Designing a nanobody against ParE

How can a binder hold a largely helical surface where hydrophobic side chains lie among charged and polar ones? Covering the hydrophobic groups is generally favorable, but a polar group that loses its water needs a new partner. That is the problem posed by this site on the plasmid stabilization system protein ParE from Anaeroplasma. All structures here are modeled, and every effect on binding is an estimate that no experiment has tested.

Target sequence, possibly one domain of the protein: MHYKIEYSSIAENSLNEIYDYISNVLLGPRAAQIITLGIMSTINSLSELPKRNKLCDEIFLKNKNIRSTHFKNFKILYYIDDNSSTITIVNIFYSKRNINIVII

Starting nanobody: QVQLVESGGGLVRPGGSLRLSCAASGSVFYINDMGWYRQAPGKQRELVARINFNGDAEYADSVKGRFTISRDNAKNAVYLQMNSLKPEDTAVYYCNAEVGLRVRRDYWGQGTQVTVSS

The predicted pose of the binder on its target:
């Protein structure tokens, strides 16, 4: 089945922050482009088999049926709405951070 | 701001080939769909080919089998290989990019002239 991909405002802001940090703070605009492209490619791959990734272990995320995947050290949280055939990207963050801090 | 710059247009004889190129530049790098539209004098602008982020393409019936769209996401670029050109392919070809993750906006190039004439 083919699912639509939608980004939450938090996920969009997180992706912009990831780009800006790598590009402007780490002075690596090419690396920023490569990283964000990899994240977006990973997200777009969810349209085919979105249920392959497990639910998050954290109880408050599991109760909301939030799943995770990753690209390098970046974790991608999403949920699936089968009624609308839509995947919503909830957040994107560097995986070495405490997940409870980076989620709404 | 996103800027689209087309190239590759020109004059060609029937049966000939051209390759159009379009690159996006600016501060926004999240480009969803990209495509090519064309407009002949006195006619409405029409879709020629469109390609999504994953590389899935769609074509107008009039160009299927003759035109091939492709994209390079690392360069924010889209290409149109036009083979077996016909006089009815004569038009201004416009690059289009749909930009944004949540609120999506279309950006357009200035257009490049393609003329197929003996």
């Amino acid at each position: 089945m083919h699912y639509k991909i939608e980004y939450s405002s938090i996920a969009e802001n997180s992706l912009n922050e990831i780009y800006d940090y790598i590009s402007n703070v780490l002075l690596g605009p090419r690396a920023a482009q490569i990283i964000t492209l990899g994240i977006m490619s990973t997200i777009n791959s969810l349209s085919e088999l979105p249920k392959r990734n497990k639910l998050c272990d954290e109880i408050f995320l599991k109760n909301k049926n939030i799943r995770s995947t990753h690209f390098k050290n970046f974790k991608i949280l999403y949920y699936i709405d089968d009624n609308s055939s839509t995947i919503t990207i909830v957040n994107i963050f560097y995986s070495k951070r405490n997940i409870n801090i980076v989620i709404i | 701001q996103v800027q689209l710059v087309e190239s590759g247009g020109g004059l060609v004889r029937p049966g000939g080939s051209l390759r159009l190129s379009c690159a996006a530049s600016g501060s926004v790098f999240y480009i969803n769909d990209m495509g090519w539209y064309r407009q002949a004098p006195g006619k409405q602008r029409e879709l020629v080919a469109r390609i999504n982020f994953n590389g899935d393409a769609e074509y107008a019936d009039s160009v299927k089998g003759r035109f091939t769209i492709s994209r390079d996401n690392a360069k924010n670029a889209v290409y149109l290989q036009m083979n077996s050109l016909k006089p009815e392919d004569t038009a201004v070809y416009y690059c289009n990019a749909e930009v944004g993750l949540r609120v999506r906006r279309d950006y357009w190039g200035q257009g490049t002239q393609v003329t197929v004439s003996s």

Numbering is sequential along each chain and follows no antibody scheme. Initially, the binder's CDR1 loop meets target L15, N16, Y19 and M40, its CDR2 rests on target L37, M40, S41 and N44, and its CDR3 lies along target Y7, S8, S9 and E12. Every substitution is made in the parent, meaning the best nanobody so far.

1. What happens with Y30L+R104Y, which removes an aromatic ring from CDR1 and adds one to CDR3? Result: The pair is predicted to weaken binding. In the parent, binder Y30 packs against target L15 and M40 and hydrogen-bonds to N16 and the L15 backbone, while binder R104 only grazes target I5. The variant cannot be placed reliably on the target. Y30 has more to lose, but this pair alone cannot assign the blame.

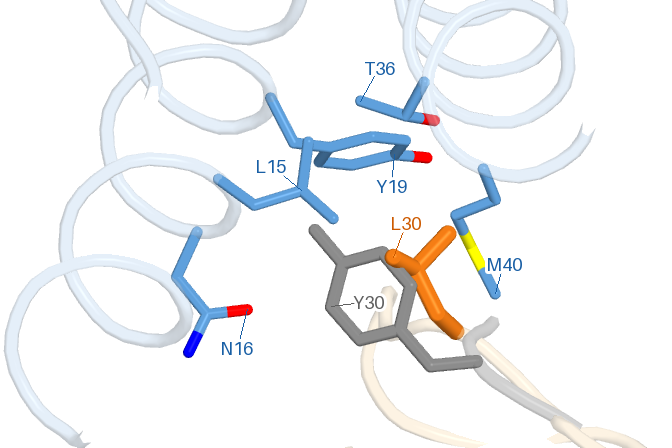
Y30L beside target L15, N16, Y19, T36 and M40, with the old side chain gray, the new one orange and target residues blue. Throughout, dashed lines are the polar contacts of just the one model drawn; the description keeps to bonds found in a majority of the models.

2. How does CDR3 respond to L101F+R102K, which keeps one side chain hydrophobic and the other positive? Result: This variant is predicted to weaken binding. Binder L101 normally rests against target Y7 and E12, and binder R102 hydrogen-bonds to the target Y7 backbone. No dependable arrangement emerges for the replacements, so the cause could be the bulkier ring, the loss of arginine's guanidinium group, or both.

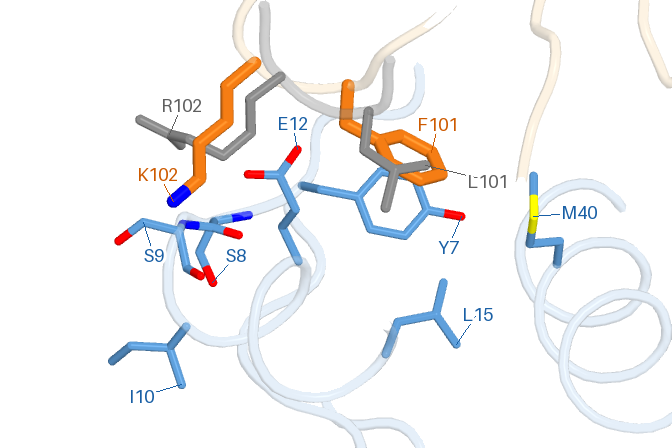
L101F+R102K overlaid on the parent's pose, with target Y7, S8, S9, I10, E12, L15 and M40.

3. What does L101P do alone in that loop? Result: Proline is predicted to weaken binding. The model is too uncertain to show what replaces the leucine's contacts with target Y7 and E12. Proline has less reach and restricts the backbone, and either property could disturb the fit.

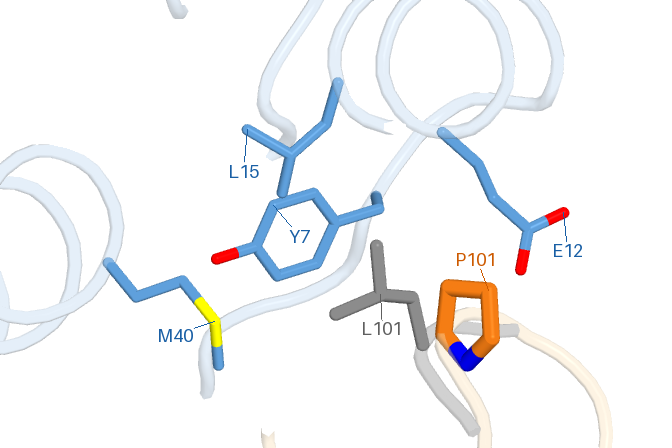
L101P overlaid on the parent's pose, with target Y7, E12, L15 and M40.

4. What if CDR1 receives Y30L by itself? Result: The single substitution is predicted to weaken binding, so it is unfavorable even without R104Y. The complex is again uncertain. Leucine offers neither a hydroxyl for hydrogen bonding nor a broad ring to lay against target L15 and M40, and this variant cannot say which matters more.

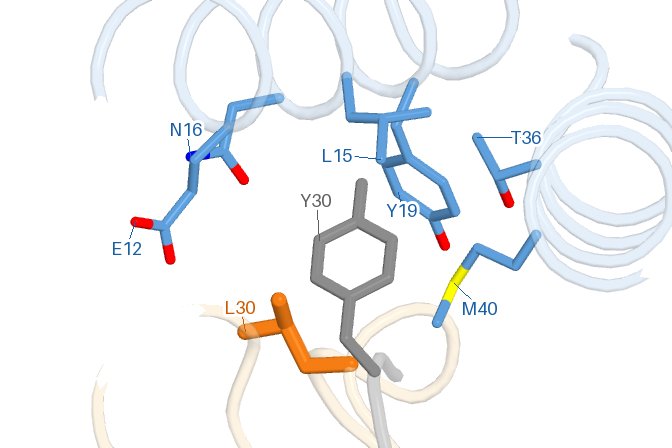
Y30L with target E12, L15, N16, Y19, T36 and M40.

5. How does F53S, a small polar residue in CDR2, compare with the original ring? Result: It is predicted to weaken binding, and the starting design remains the parent. Binder F53 spans target L37, M40, S41 and N44 along a helix face. The variant has no trustworthy placement, but serine is probably too small and polar to cover that patch.

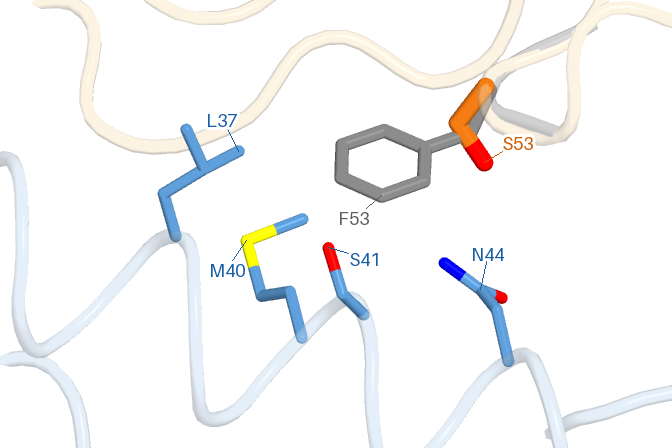
F53S overlaid on the parent's pose, with target L37, M40, S41 and N44.

6. What follows from F29R, which trades a CDR1 ring for a positive charge? Result: Arginine is predicted to strengthen binding greatly, and this variant becomes the parent. Binder F29 simply leans on target Y19. R29 keeps that contact while adding a hydrogen bond to target N16 and a salt bridge to target D20. Its long side chain apparently serves for packing while its charged tip reaches polar partners that phenylalanine cannot use.

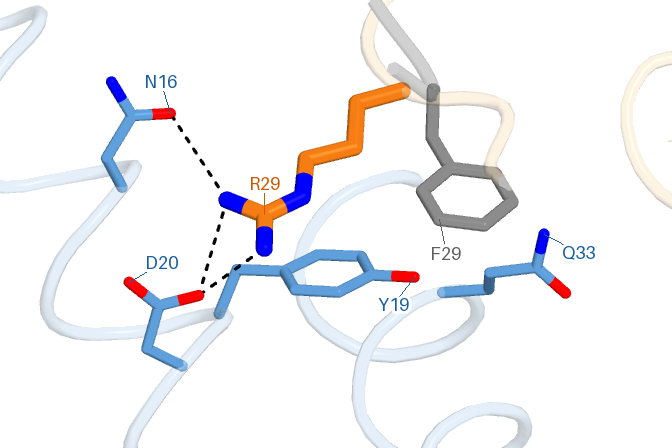
F29R with target N16, Y19, D20 and Q33.

7. With that arginine in place, what does Y30I do next door? Result: The substitution is predicted to weaken binding. Binder I30 still touches target L15 and M40, but loses the tyrosine's hydrogen bonds and its packing against target N16. Binder R29 now rests against N16 without hydrogen-bonding to it. A new bond from the binder L101 backbone to target E12 evidently does not make up the difference.

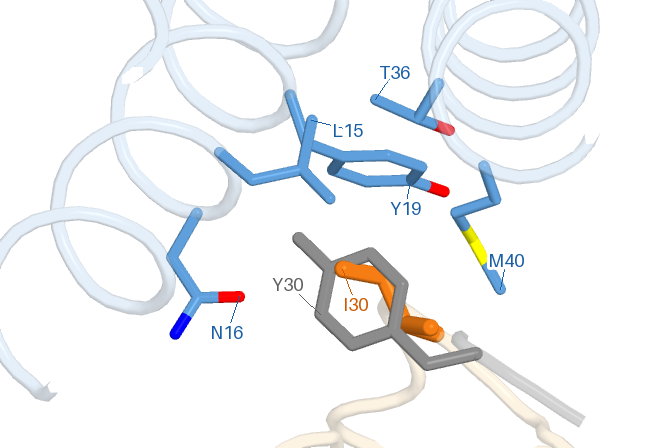
Y30I with target L15, N16, Y19, T36 and M40.

8. What about V28M+N54T, spread across CDR1 and CDR2? Result: Together they are predicted to weaken binding sharply. Binder V28 has no consistent contact, and M28 only brushes target Y19. Binder N54 packs against target N44, whereas T54 merely skims target R30, and neighboring binder F53 loses contact with target S41. A poorer CDR2 fit is plausible, though neither substitution is isolated.

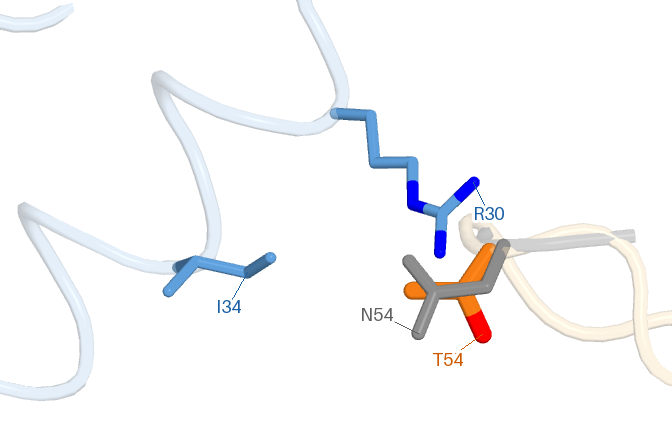
N54T with target R30 and I34, with the parent overlaid on the variant's pose.

9. How does the shorter, neutral side chain of R102N fare in CDR3? Result: Asparagine is predicted to weaken binding. It still packs against target Y7 and bonds to its backbone, but gives up the packing along target S8, S9 and E12 and the hydrogen bond from its own backbone to E12. New framework contacts, from binder A74 to target I34 and binder N76 to target Q33, seem not to compensate.

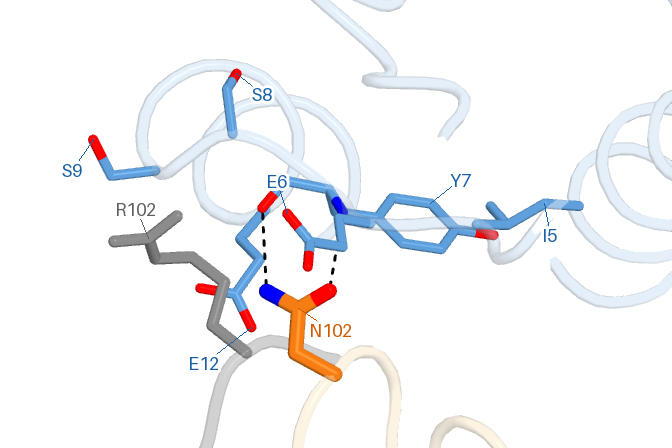
R102N with target I5, E6, Y7, S8, S9 and E12.

10. What comes of Y30F+R102H, which removes a CDR1 hydroxyl and puts an imidazole ring in CDR3? Result: The combination is predicted to strengthen binding, and both substitutions enter the parent. Binder F30 loses the tyrosine's hydrogen bonds but stays against target L15, N16 and M40 and adds T36. Binder H102 stops packing against target Y7, yet hydrogen-bonds to the Y7 and S9 backbones and keeps the contacts with S8, S9 and E12. Hydrogen bonds also appear from binder R29 to the target N16 backbone and from the binder L101 backbone to target E12. Neither substitution earns sole credit, but the ring at position 30 appears more important than the hydroxyl.

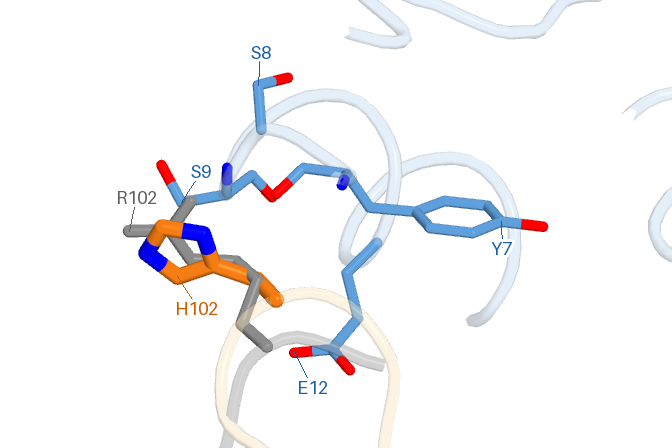
R102H with target Y7, S8, S9 and E12.

11. What changes with H102K, a flexible amine at the same CDR3 position? Result: Binding is predicted to stay about the same, and the parent keeps histidine. Lysine loses the bonds to the target backbone but packs against target Y7, S9 and E12 and retains its own backbone bond to E12. The bonds just gained by binder R29 and L101 disappear, while binder F30 reaches target Y19 and binder L101 reaches target M40. Added packing may offset the lost hydrogen bonds.

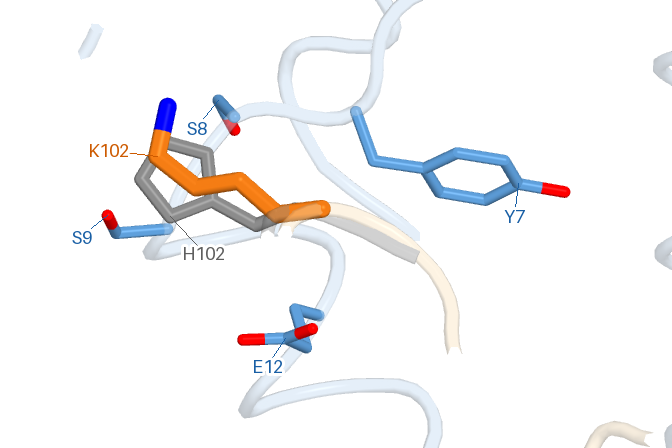
H102K with target Y7, S8, S9 and E12.

12. Where does F53M+H102P lead, with a flexible side chain in CDR2 and a constrained backbone in CDR3? Result: This pair is predicted to weaken binding severely. No reliable complex shows the new contacts. Methionine may cover the target helix from L37 to N44 less well than a ring does, and proline lacks a backbone NH to donate to target E12. Either could be responsible.

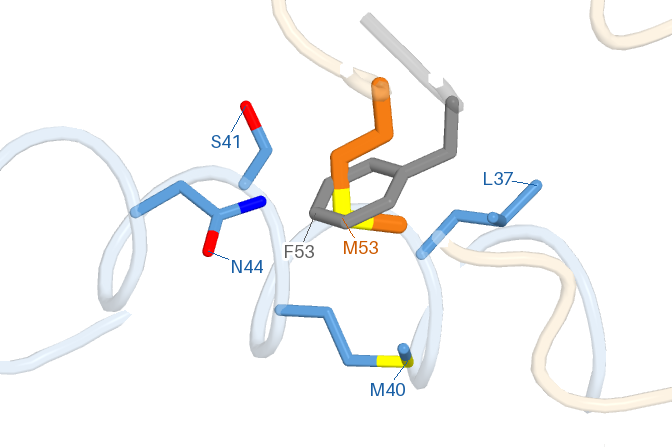
F53M with target L37, M40, S41 and N44.

13. How does L101I+R104K, a pair of like-for-like exchanges in CDR3, behave? Result: It is predicted to weaken binding by a large margin. Binder I101 still packs against target Y7, E12 and L15 but loses its backbone bond to E12, and binder K104 gives up faint contacts with target I5 and Y7. Hydrogen bonds from binder R29 to the target N16 backbone and from the binder N73 backbone to target Q33 also vanish. These scattered losses suggest a shifted fit but do not fully explain so large an effect.

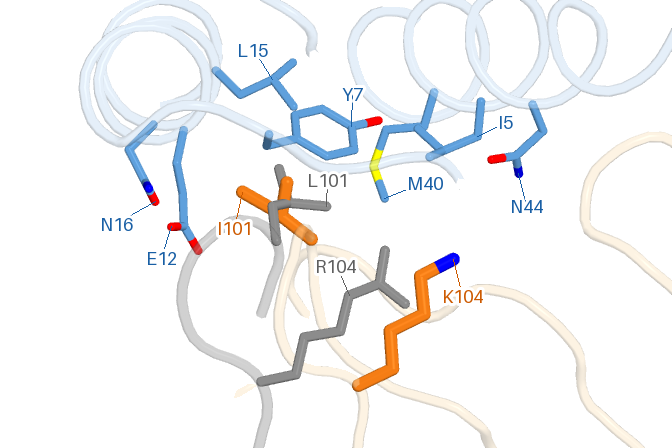
L101I+R104K with target I5, Y7, E12, L15, N16, M40 and N44.

14. What should we expect from F30L+N54H in CDR1 and CDR2? Result: The variant is predicted to weaken binding greatly. In the parent, binder F30 sits among target L15, N16, T36 and M40, and binder N54 hydrogen-bonds to target S41. The replacements cannot be positioned with confidence. The outcome agrees with the earlier losses of the ring at position 30, although histidine may contribute too.

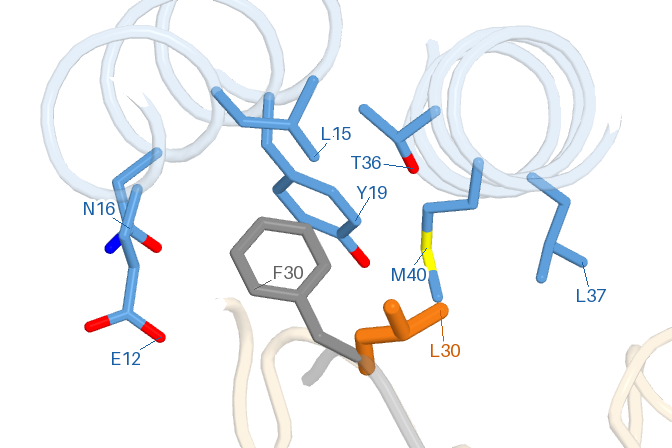
F30L overlaid on the parent's pose, with target E12, L15, N16, Y19, T36, L37 and M40.

15. Now that its CDR1 neighbor has changed, what does the reversal R29F do? Result: Restoring phenylalanine is predicted to weaken binding sharply. The variant's placement is uncertain, but a phenyl ring cannot reproduce arginine's hydrogen bonds to target N16 or its salt bridge to target D20. Arginine is thus favored in both backgrounds, probably because of those polar partners.

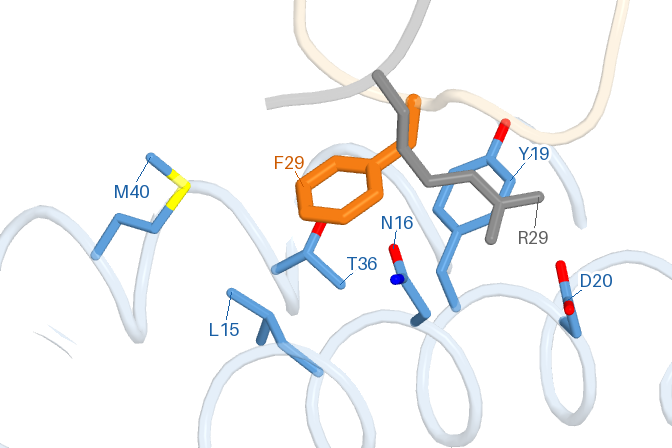
R29F with target L15, N16, Y19, D20, T36 and M40.

16. What is the effect of N32Q, which lengthens a CDR1 amide side chain by one carbon? Result: Glutamine is predicted to strengthen binding and is carried forward. Both residues only graze target M40, so direct contact does not explain the gain. Elsewhere, binder F30 gains packing against target Y19 and binder L101 against target M40, while binder R29 loses its bond to the target N16 backbone. The benefit may come indirectly, from how the loops settle.

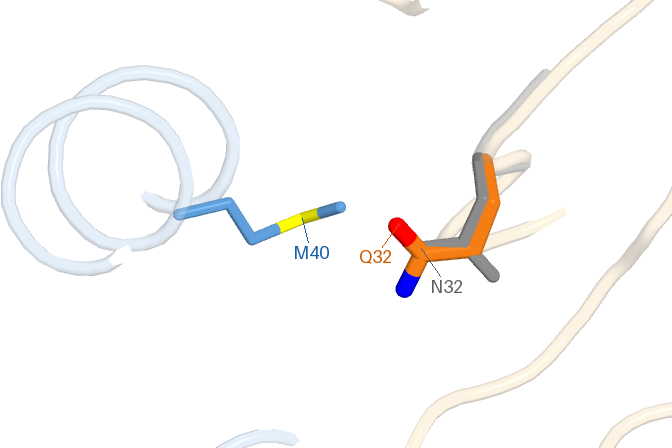
N32Q with target M40.

The best design overall carries F29R+Y30F+N32Q+R102H. Its interface is modeled with confidence, and the combination is predicted to strengthen binding greatly relative to the start.

Final nanobody: QVQLVESGGGLVRPGGSLRLSCAASGSVRFIQDMGWYRQAPGKQRELVARINFNGDAEYADSVKGRFTISRDNAKNAVYLQMNSLKPEDTAVYYCNAEVGLHVRRDYWGQGTQVTVSS

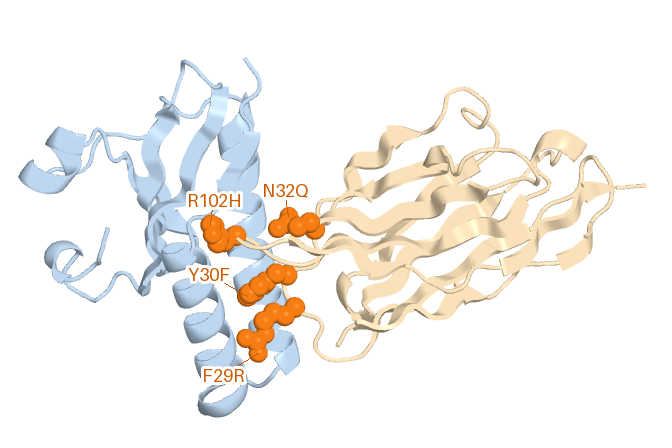
The whole final complex, with the target pale blue, the binder pale orange and the side chains that differ from the start as orange spheres.

So what does this target want from a binder? The predictions most clearly favor arginine at binder position 29, where it can pack against target Y19 while engaging N16 and D20. They favor aromatic rings at binder positions 30 and 53 and leucine at 101, all gathered around target M40. At binder position 102, histidine and lysine do about equally well, and both stay against target S9 and E12 with a backbone bond to E12. Glutamine is preferred to asparagine at binder position 32, perhaps indirectly. Supporting hydrogen bonds run from binder N54 to target S41 and from the binder's framework residues N73 and N76 to target Q33.

Within the binder, the predictions argue against phenylalanine at 29, leucine or isoleucine at 30, serine at 53, proline at 101 and asparagine at 102. The other unfavorable substitutions appear only in pairs, so their individual costs remain open. Overall, the models favor keeping the hydrophobic center broadly covered while giving its acidic edge at target D20 a positively charged partner.